# Minibinder variants against human galectin-related protein

Target, human galectin-related protein: AGSVADSDAVVKLDDGHLNNSLSSPVQADVYFPRLIVPFCGHIKGGMRPGKKVLVMGIVDLNPESFAISLTCGDSEDPPADVAIELKAVFTDRQLLRNSCISGERGEEQSAIPYFPFIPDQPFRVEILCEHPRFRVFVDGHQLFDFYHRIQTLSAIDTIKINGDLQITKLG

Starting minibinder, 81 residues: GIEINPRNEPDEEDIADAKLFLAVLEKSYARSKGELESFEEFKFKLAKFKESFVGDAKSEETAKEIRKLFDDVYERVAASQ

The predicted pose of the binder on its target:
């Protein structure tokens, strides 16, 4: 019996048309594989000390805000606990972070040395899980840490990304 | 959705990711013509991106290629100043 296995095929075009390649997902010259926003993905095994989550993306040309969240599952009713939500607000140039546990928002934190996101430019966000806290880096610089409010780190197994950005890589 | 596995990124994917990242960065900077950041700010940021990508590289050969990609972009942008 025959089977069809063409789910990841890429047709390459010299003029930069969108492609999908079986041999390589990024063989197009300046073509970028794009993930769909709003995005919801699974973190295999959940978080643990030493684990790092990488989000690379491009800020929209006229952004208002975007958010990157680590949650305990993806339930909407009841809403999944949010271990940390990083929210970039361009109108105020704030990078807010908070939790939401059993439907109750925790204390919001906002202190940063500078606002690192530039419209229309790429960025790298790294969230490093350590024993007592998350450490958050943007473009190689640590901007803040966030002490754990959800202690069962392995339960933090979902990443959600929403708002005015395009995702270019998750790792 | 896509599962996140931070430790298993292939070397060839690293090079492709750097190429795509740099293409977008250079195009965006050229379009803004310094309106959003100065060349000195761009230079500093490019150096920091370089450190991050090189630090994630799984081999010395990949690290060398990534450094060259970043250096080429720097030289190109600097020449246009």
């Amino acid at each position: 019996a025959g089977s069809v296995a063409d789910s990841d095929a890429v047709v390459k075009l010299d003029d930069g048309h969108l492609n999908n390649s079986l041999s390589s997902p990024v063989q197009a010259d300046v073509y970028f594989p794009r993930l769909i926003v709003p995005f919801c993905g699974h973190i295999k095994g959940g978080m643990r000390p030493g684990k790092k989550v990488l989000v690379m993306g491009i800020v929209d040309l006229n952004p208002e805000s975007f958010a990157i969240s680590l949650t305990c599952g993806d339930s909407e009713d009841p809403p999944a606990d949010v271990a940390i939500e990083l929210k970039a607000v361009f109108t105020d140039r704030q990078l807010l972070r908070n939790s939401c546990i059993s439907g109750e928002r925790g204390e919001e934190q906002s202190a940063i040395p500078y606002f690192p996101f530039i419209p229309d430019q790429p960025f790298r966000v790294e969230i490093l899980c350590e024993h007592p806290r998350f450490r958050v880096f943007v473009d190689g610089h640590q901007l803040f840490d966030f002490y754990h409010r959800i202690q069962t780190l392995s339960a933090i197994d979902t990443i959600k990304i929403n708002g005015d950005l395009q995702i270019t890589k998750l790792g | 959705g896509i599962e996140i596995n931070p430790r298993n990124e292939p070397d060839e994917e690293d090079i492709a990711d750097a190429k795509l990242f740099l293409a977008v960065l250079e195009k965006s900077y050229a379009r803004s013509k310094g309106e959003l950041e100065s060349f000195e700010e761009f230079k500093f940021k490019l150096a920091k991106f370089k450190e991050s990508f090189v630090g994630d590289a799984k081999s010395e050969e990949t690290a060398k290629e990534i450094r060259k990609l970043f250096d080429d972009v720097y030289e190109r942008v600097a020449a246009s100043q």

The target site spans several strands and neighbouring loops. Met56, Ile58, Pro122 and Phe123 offer nonpolar surface, while Lys52, Asp120, Arg124, Glu126, Asp139 and Lys169 supply charges. All structures and binding effects here are computed predictions, not measurements.

## 1. Lys48Gly

Binder Lys48 sits in helix 2, with unknown contacts because the starting design cannot be placed reliably on the target. The call for Lys48Gly: predicted binding is up sharply, and this variant becomes the parent sequence.

Gly48 grazes target Asp139, Gly140 and His141. Removing the side chain probably lets the helix approach this loop.

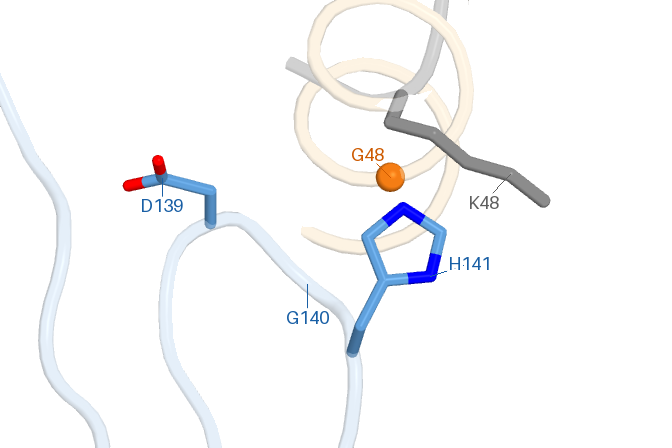
Lys48Gly near target Asp139, Gly140 and His141, with the old residue gray, the new one orange and the target's residues blue. Throughout, dashed lines are the polar contacts of just the one model drawn; the discussion ignores those that don't recur across predictions.

## 2. Ser52Tyr

In helix 2, binder Ser52 rests against target Arg124 and hydrogen-bonds to Glu126. The mutant's modelled interface is much worse than that of the parent sequence, which stays.

Tyr52 keeps both partners and adds target Leu54 and Met56, but the binder sits differently. The ring may not fit the original arrangement.

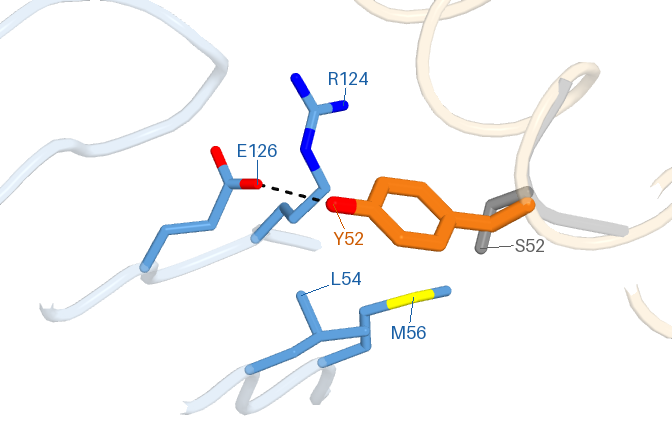
Ser52Tyr with target Leu54, Met56, Arg124 and Glu126, the old binder overlaid on the new pose.

## 3. Phe21Val/Phe44Asn

Binder Phe21, in helix 1, contacts target Met56 and Pro122. Binder Phe44, in helix 2, meets target Tyr114 and His141, with a backbone hydrogen bond to the latter. The computed verdict is a loss, and both mutations are dropped.

Val21 only brushes its partners, Asn44 has no lasting contact, and the binder shifts off target Ile118. Reduced packing is a plausible cause, though neither mutation is isolated.

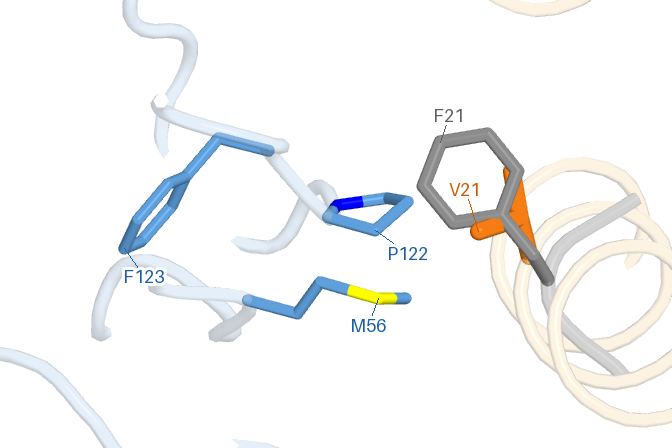
Phe21Val with target Met56, Pro122 and Phe123.

## 4. Arg31Tyr

Binder Arg31, in helix 1, forms a salt bridge with target Asp120. The variant is predicted to bind about as well as the parent sequence and is not kept.

Tyr31 lies against target Pro25 and Val26 in a shifted pose, where new packing may offset the lost bridge.

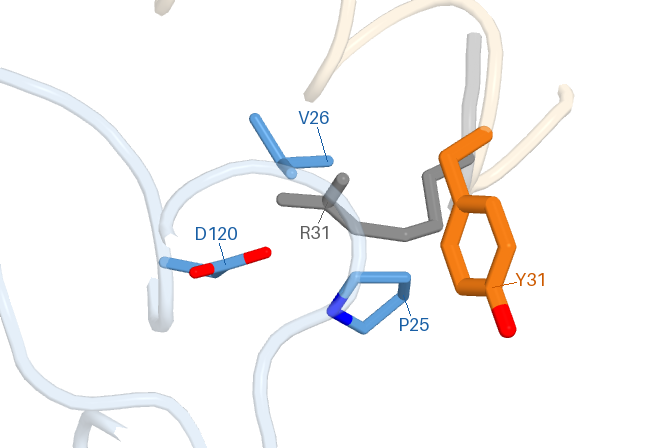
Arg31Tyr with target Pro25, Val26 and Asp120.

## 5. Gly1Glu

Gly1 begins the binder's N-terminal loop and has no regular partner. The prediction is that Gly1Glu does little to binding, so glycine stays.

Glu1 forms a salt bridge with target Lys44 as the pose shifts. Such a pair may be worth little on a flexible end.

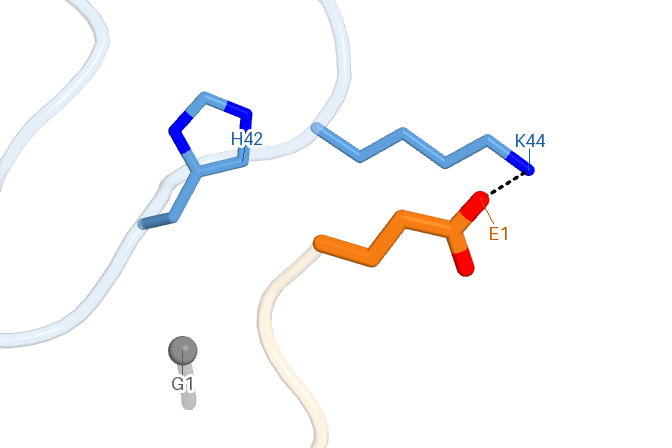
Gly1Glu with target His42 and Lys44, the old binder overlaid on the new pose.

## 6. Lys45Phe/Gly48Ser

In helix 2, binder Lys45 hydrogen-bonds to target Gln121 and pairs with Asp139, while binder Gly48 skims the Asp139 loop. Predicted binding is down sharply, and the parent sequence stands.

The binder no longer has a reliable placement. Lost polar bonds, crowding at position 48, or both could be responsible.

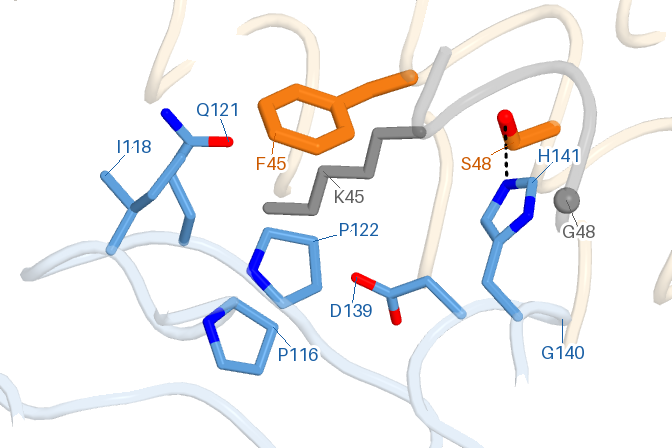
Lys45Phe/Gly48Ser with target residues including Gln121, Asp139, Gly140 and His141.

## 7. Phe53Asp

Binder Phe53, in helix 2, lies against target Arg124. The computed interface is worse than that of the parent sequence, so phenylalanine stays.

Asp53 makes a salt bridge with that arginine, but the binder shifts and loses packing at target Met56 and Ile118. A charge pair apparently cannot replace the ring's broad surface.

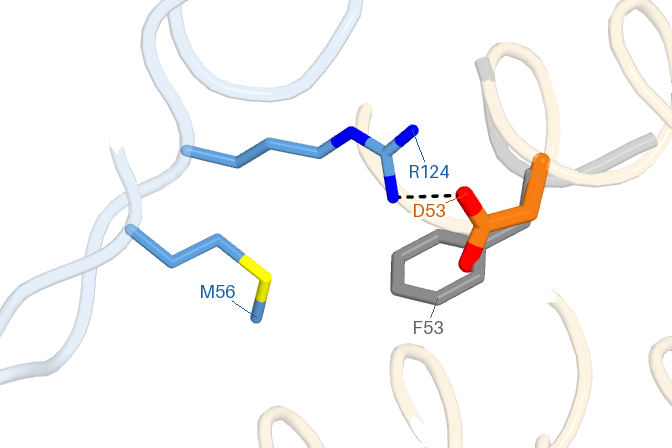
Phe53Asp with target Met56 and Arg124.

## 8. Leu25Ile

Binder Leu25, in helix 1, contacts target Pro122. The predicted verdict is a loss, and leucine remains.

Ile25 still reaches the proline, but the pose moves and contacts elsewhere with target Ile118, Gln121 and Arg124 are lost. Branching nearer the backbone may change how the helix seats.

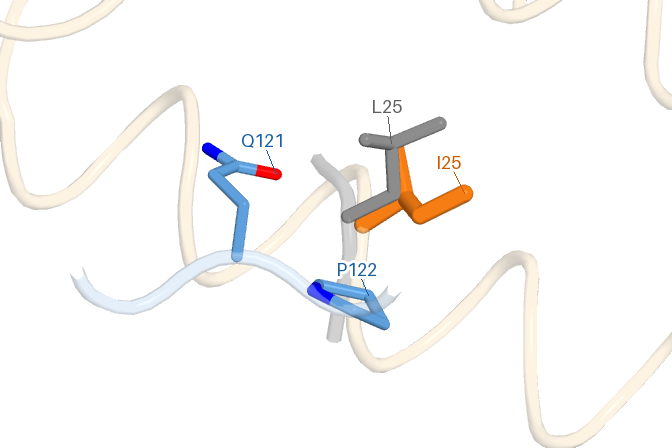
Leu25Ile with target Gln121 and Pro122.

## 9. Phe21Leu

Binder Phe21 rests on target Met56 and Pro122. Phe21Leu is predicted to be a far better binder and becomes the parent sequence.

Leu21 keeps both contacts. Binder Lys45 gains a hydrogen bond to the target's Pro122 backbone, while binder Ser52 loses its packing against target Arg124. In this background, leucine may let the helices settle more comfortably.

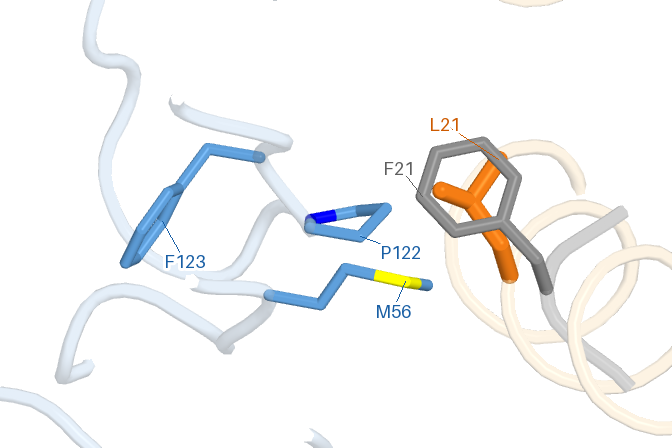
Phe21Leu with target Met56, Pro122 and Phe123.

## 10. Asp17Thr/Ser28His

In helix 1, binder Asp17 forms a salt bridge with target Lys169. Binder Ser28 touches target Asp120 and Gln121, hydrogen-bonding to the Asp120 backbone. The mutations are predicted to reduce binding greatly, and neither is kept.

Thr17 and His28 hydrogen-bond to target Lys169 and Gln121 respectively, but the original bonds are gone and helix 1 loses packing at target Met56, Ile58 and Pro122. Either mutation could be displacing the helix.

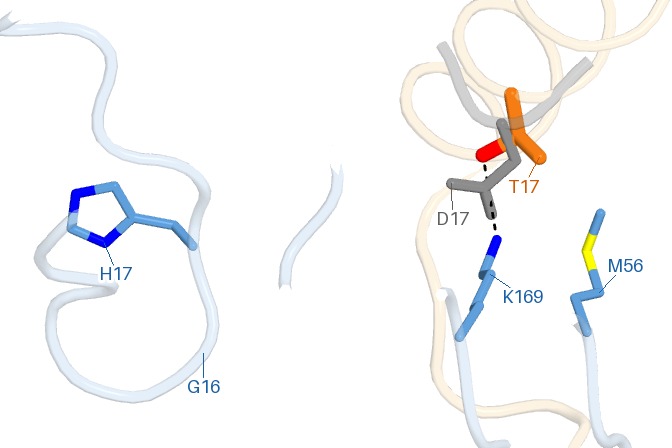
Asp17Thr with target Gly16, His17, Met56 and Lys169.

## 11. Val24Gln

Binder Val24, in helix 1, sits against target Ile58 and Pro122. Here the call is that modelled binding is down, so valine stays.

Gln24 keeps these partners, but binder Leu25 leaves target Pro122, and binder Ser28 and Arg31 lose their bonds to target Asp120. The longer, polar side chain probably suits this nonpolar patch poorly.

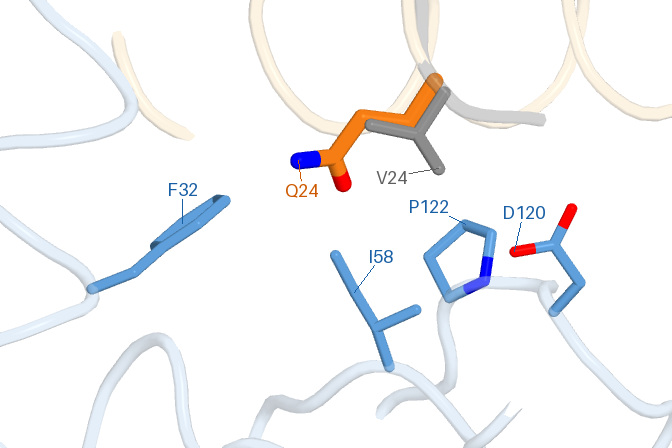
Val24Gln with target Phe32, Ile58, Asp120 and Pro122.

## 12. Ile2Leu/Phe49Ala

Binder Ile2, in the N-terminal loop, has no persistent contact. Binder Phe49, in helix 2, touches target Phe123, Arg124 and Asp139, sharing a backbone hydrogen bond with the last. The predicted interface is better, and the double mutant becomes the parent sequence.

Leu2 makes backbone hydrogen bonds with target Cys40 and His42, Ala49 retains only its backbone bond, and helix 1 gains contacts with target Met56 and Thr168. Less bulk at position 49 may help, but the two effects cannot be separated.

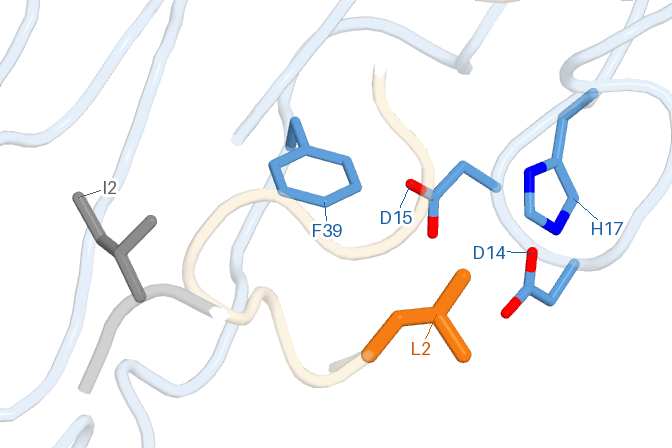
Ile2Leu with target Asp14, Asp15, His17 and Phe39, the old binder overlaid on the new pose.

## 13. Leu21Phe/Glu51Lys

Binder Leu21 contacts target Met56 and Pro122, while binder Glu51, in helix 2, has no stable partner. The computed verdict is a slight gain, and both mutations enter the parent sequence.

Phe21 keeps those contacts and adds target Phe123, while Lys51 stays unengaged. Leucine was strongly favored in trial 9, so the preference may depend on context: binder Ala49 could leave room for the ring, or the charge reversal could mask a cost.

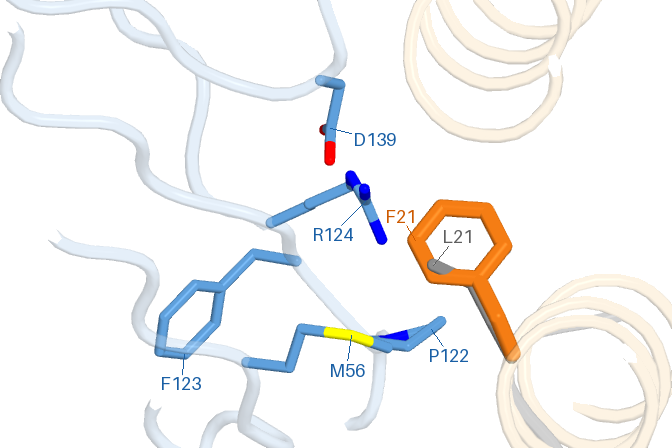
Leu21Phe with target residues including Met56, Pro122 and Phe123, the old binder overlaid on the new pose.

## 14. Asn5Asp

Binder Asn5, in the N-terminal loop, makes no lasting target contact. The variant is expected to bind about as well as the parent sequence, which is retained.

Asp5 also finds no partner. The pose shifts and binder Glu13 loses its salt bridge to target Lys169, suggesting that this bridge is dispensable.

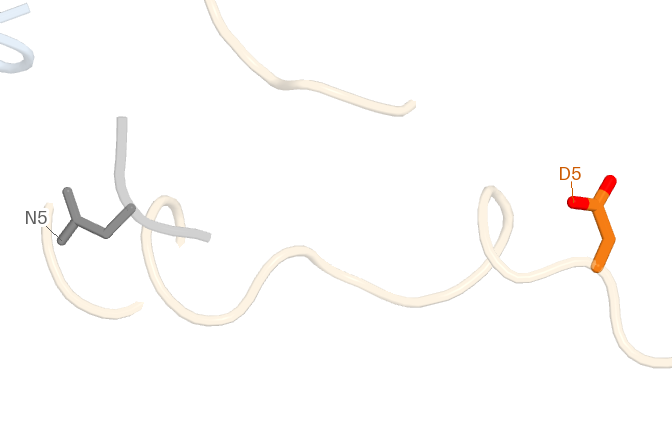
Asn5Asp with no target residue nearby, the old binder overlaid on the new pose.

## 15. Asp56Ile

Binder Asp56, in helix 2, bridges to target Lys52 and Arg124 but lies near the like-charged Glu126. The mutation has little predicted effect on binding and is set aside.

Ile56 only grazes all three in a shifted pose. Lost attraction may be balanced by relieved repulsion and new helix 1 packing.

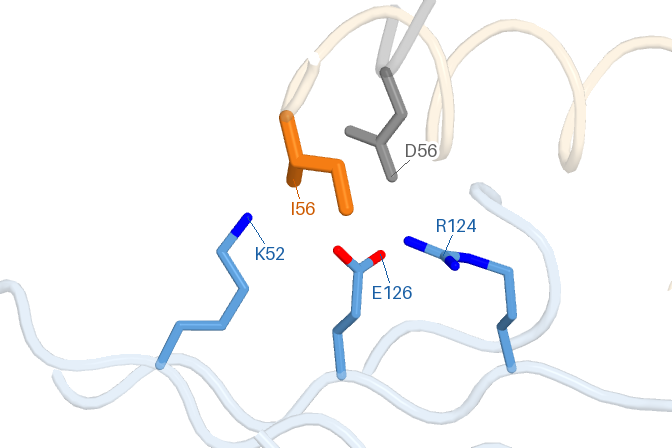
Asp56Ile with target Lys52, Arg124 and Glu126.

## 16. Phe44Ala

Binder Phe44 leans on target Tyr114 and His141. The call for Phe44Ala: predicted binding is flat, and the parent sequence stays.

Ala44 preserves the backbone hydrogen bond to target His141, and the shifted helix 1 reaches target Val26, Asp29 and Val30. These contacts may make up for the missing ring.

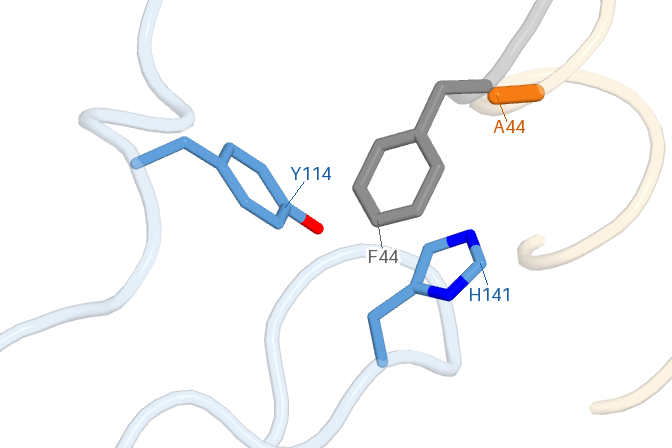
Phe44Ala with target Tyr114 and His141.

## 17. Asn5Thr

The binder's loop residue Asn5 again starts without a regular partner. The modelled interface is about equal to that of the parent sequence, so asparagine stays.

Thr5 is likewise unengaged. The pose shifts and helix 1 trades some contacts, which nothing at position 5 explains.

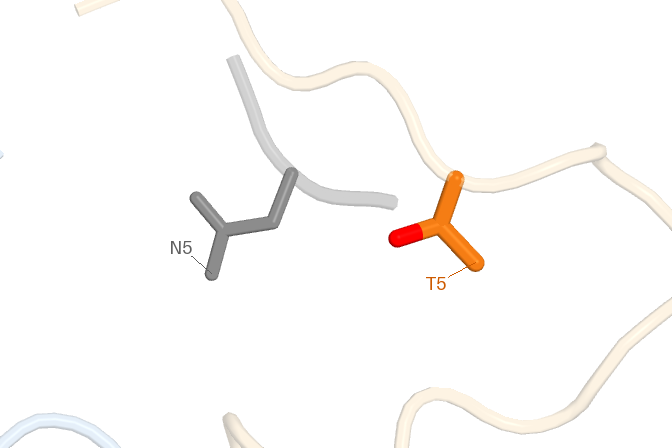
Asn5Thr with no target residue nearby, the old binder overlaid on the new pose.

## The best design and what the target wants

The best design comes from trial 13: GLEINPRNEPDEEDIADAKLFLAVLEKSYARSKGELESFEEFKFKLAGAKKSFVGDAKSEETAKEIRKLFDDVYERVAASQ

It differs from the start by Ile2Leu/Lys48Gly/Phe49Ala/Glu51Lys and is predicted to bind far better, with a confidently modelled interface.

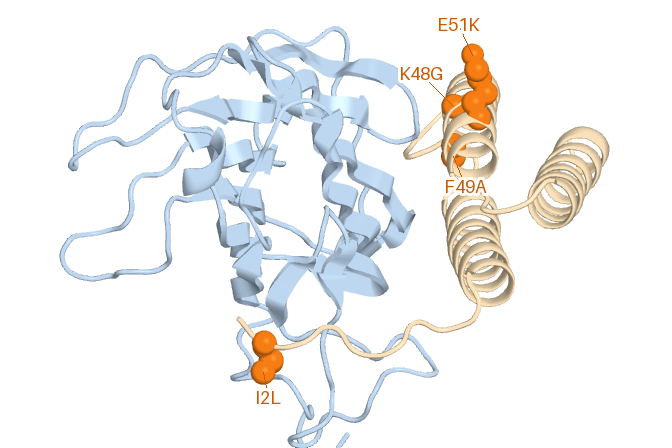
The final complex, with the target pale blue, the binder pale orange and side chains that differ from the start as orange spheres.

On binder helix 1, the predictions favor nonpolar side chains over target Met56, Ile58 and Pro122: leucine or phenylalanine at 21 depending on context, valine at 24 and leucine at 25. Polar contacts flank this patch, from binder Asp17 to target Lys169 and from binder Ser28 to the target's Asp120 backbone, though these were only changed together.

On helix 2, they favor glycine at 48 beside the target's Asp139 loop, a small serine at 52 facing target Arg124 and Glu126, and phenylalanine at 53 against target Met56 and Arg124. Binder Lys45, paired with target Asp139, and the small Ala49 also appear useful, on evidence from double mutants. Single mutations at binder positions 1, 5, 31, 44 and 56 make little predicted difference.

The predictions argue against bulk at 48 or 52, a long polar side chain at 24, isoleucine at 25 and aspartate at 53. They favor keeping both helices seated over adding a local contact that unsettles them.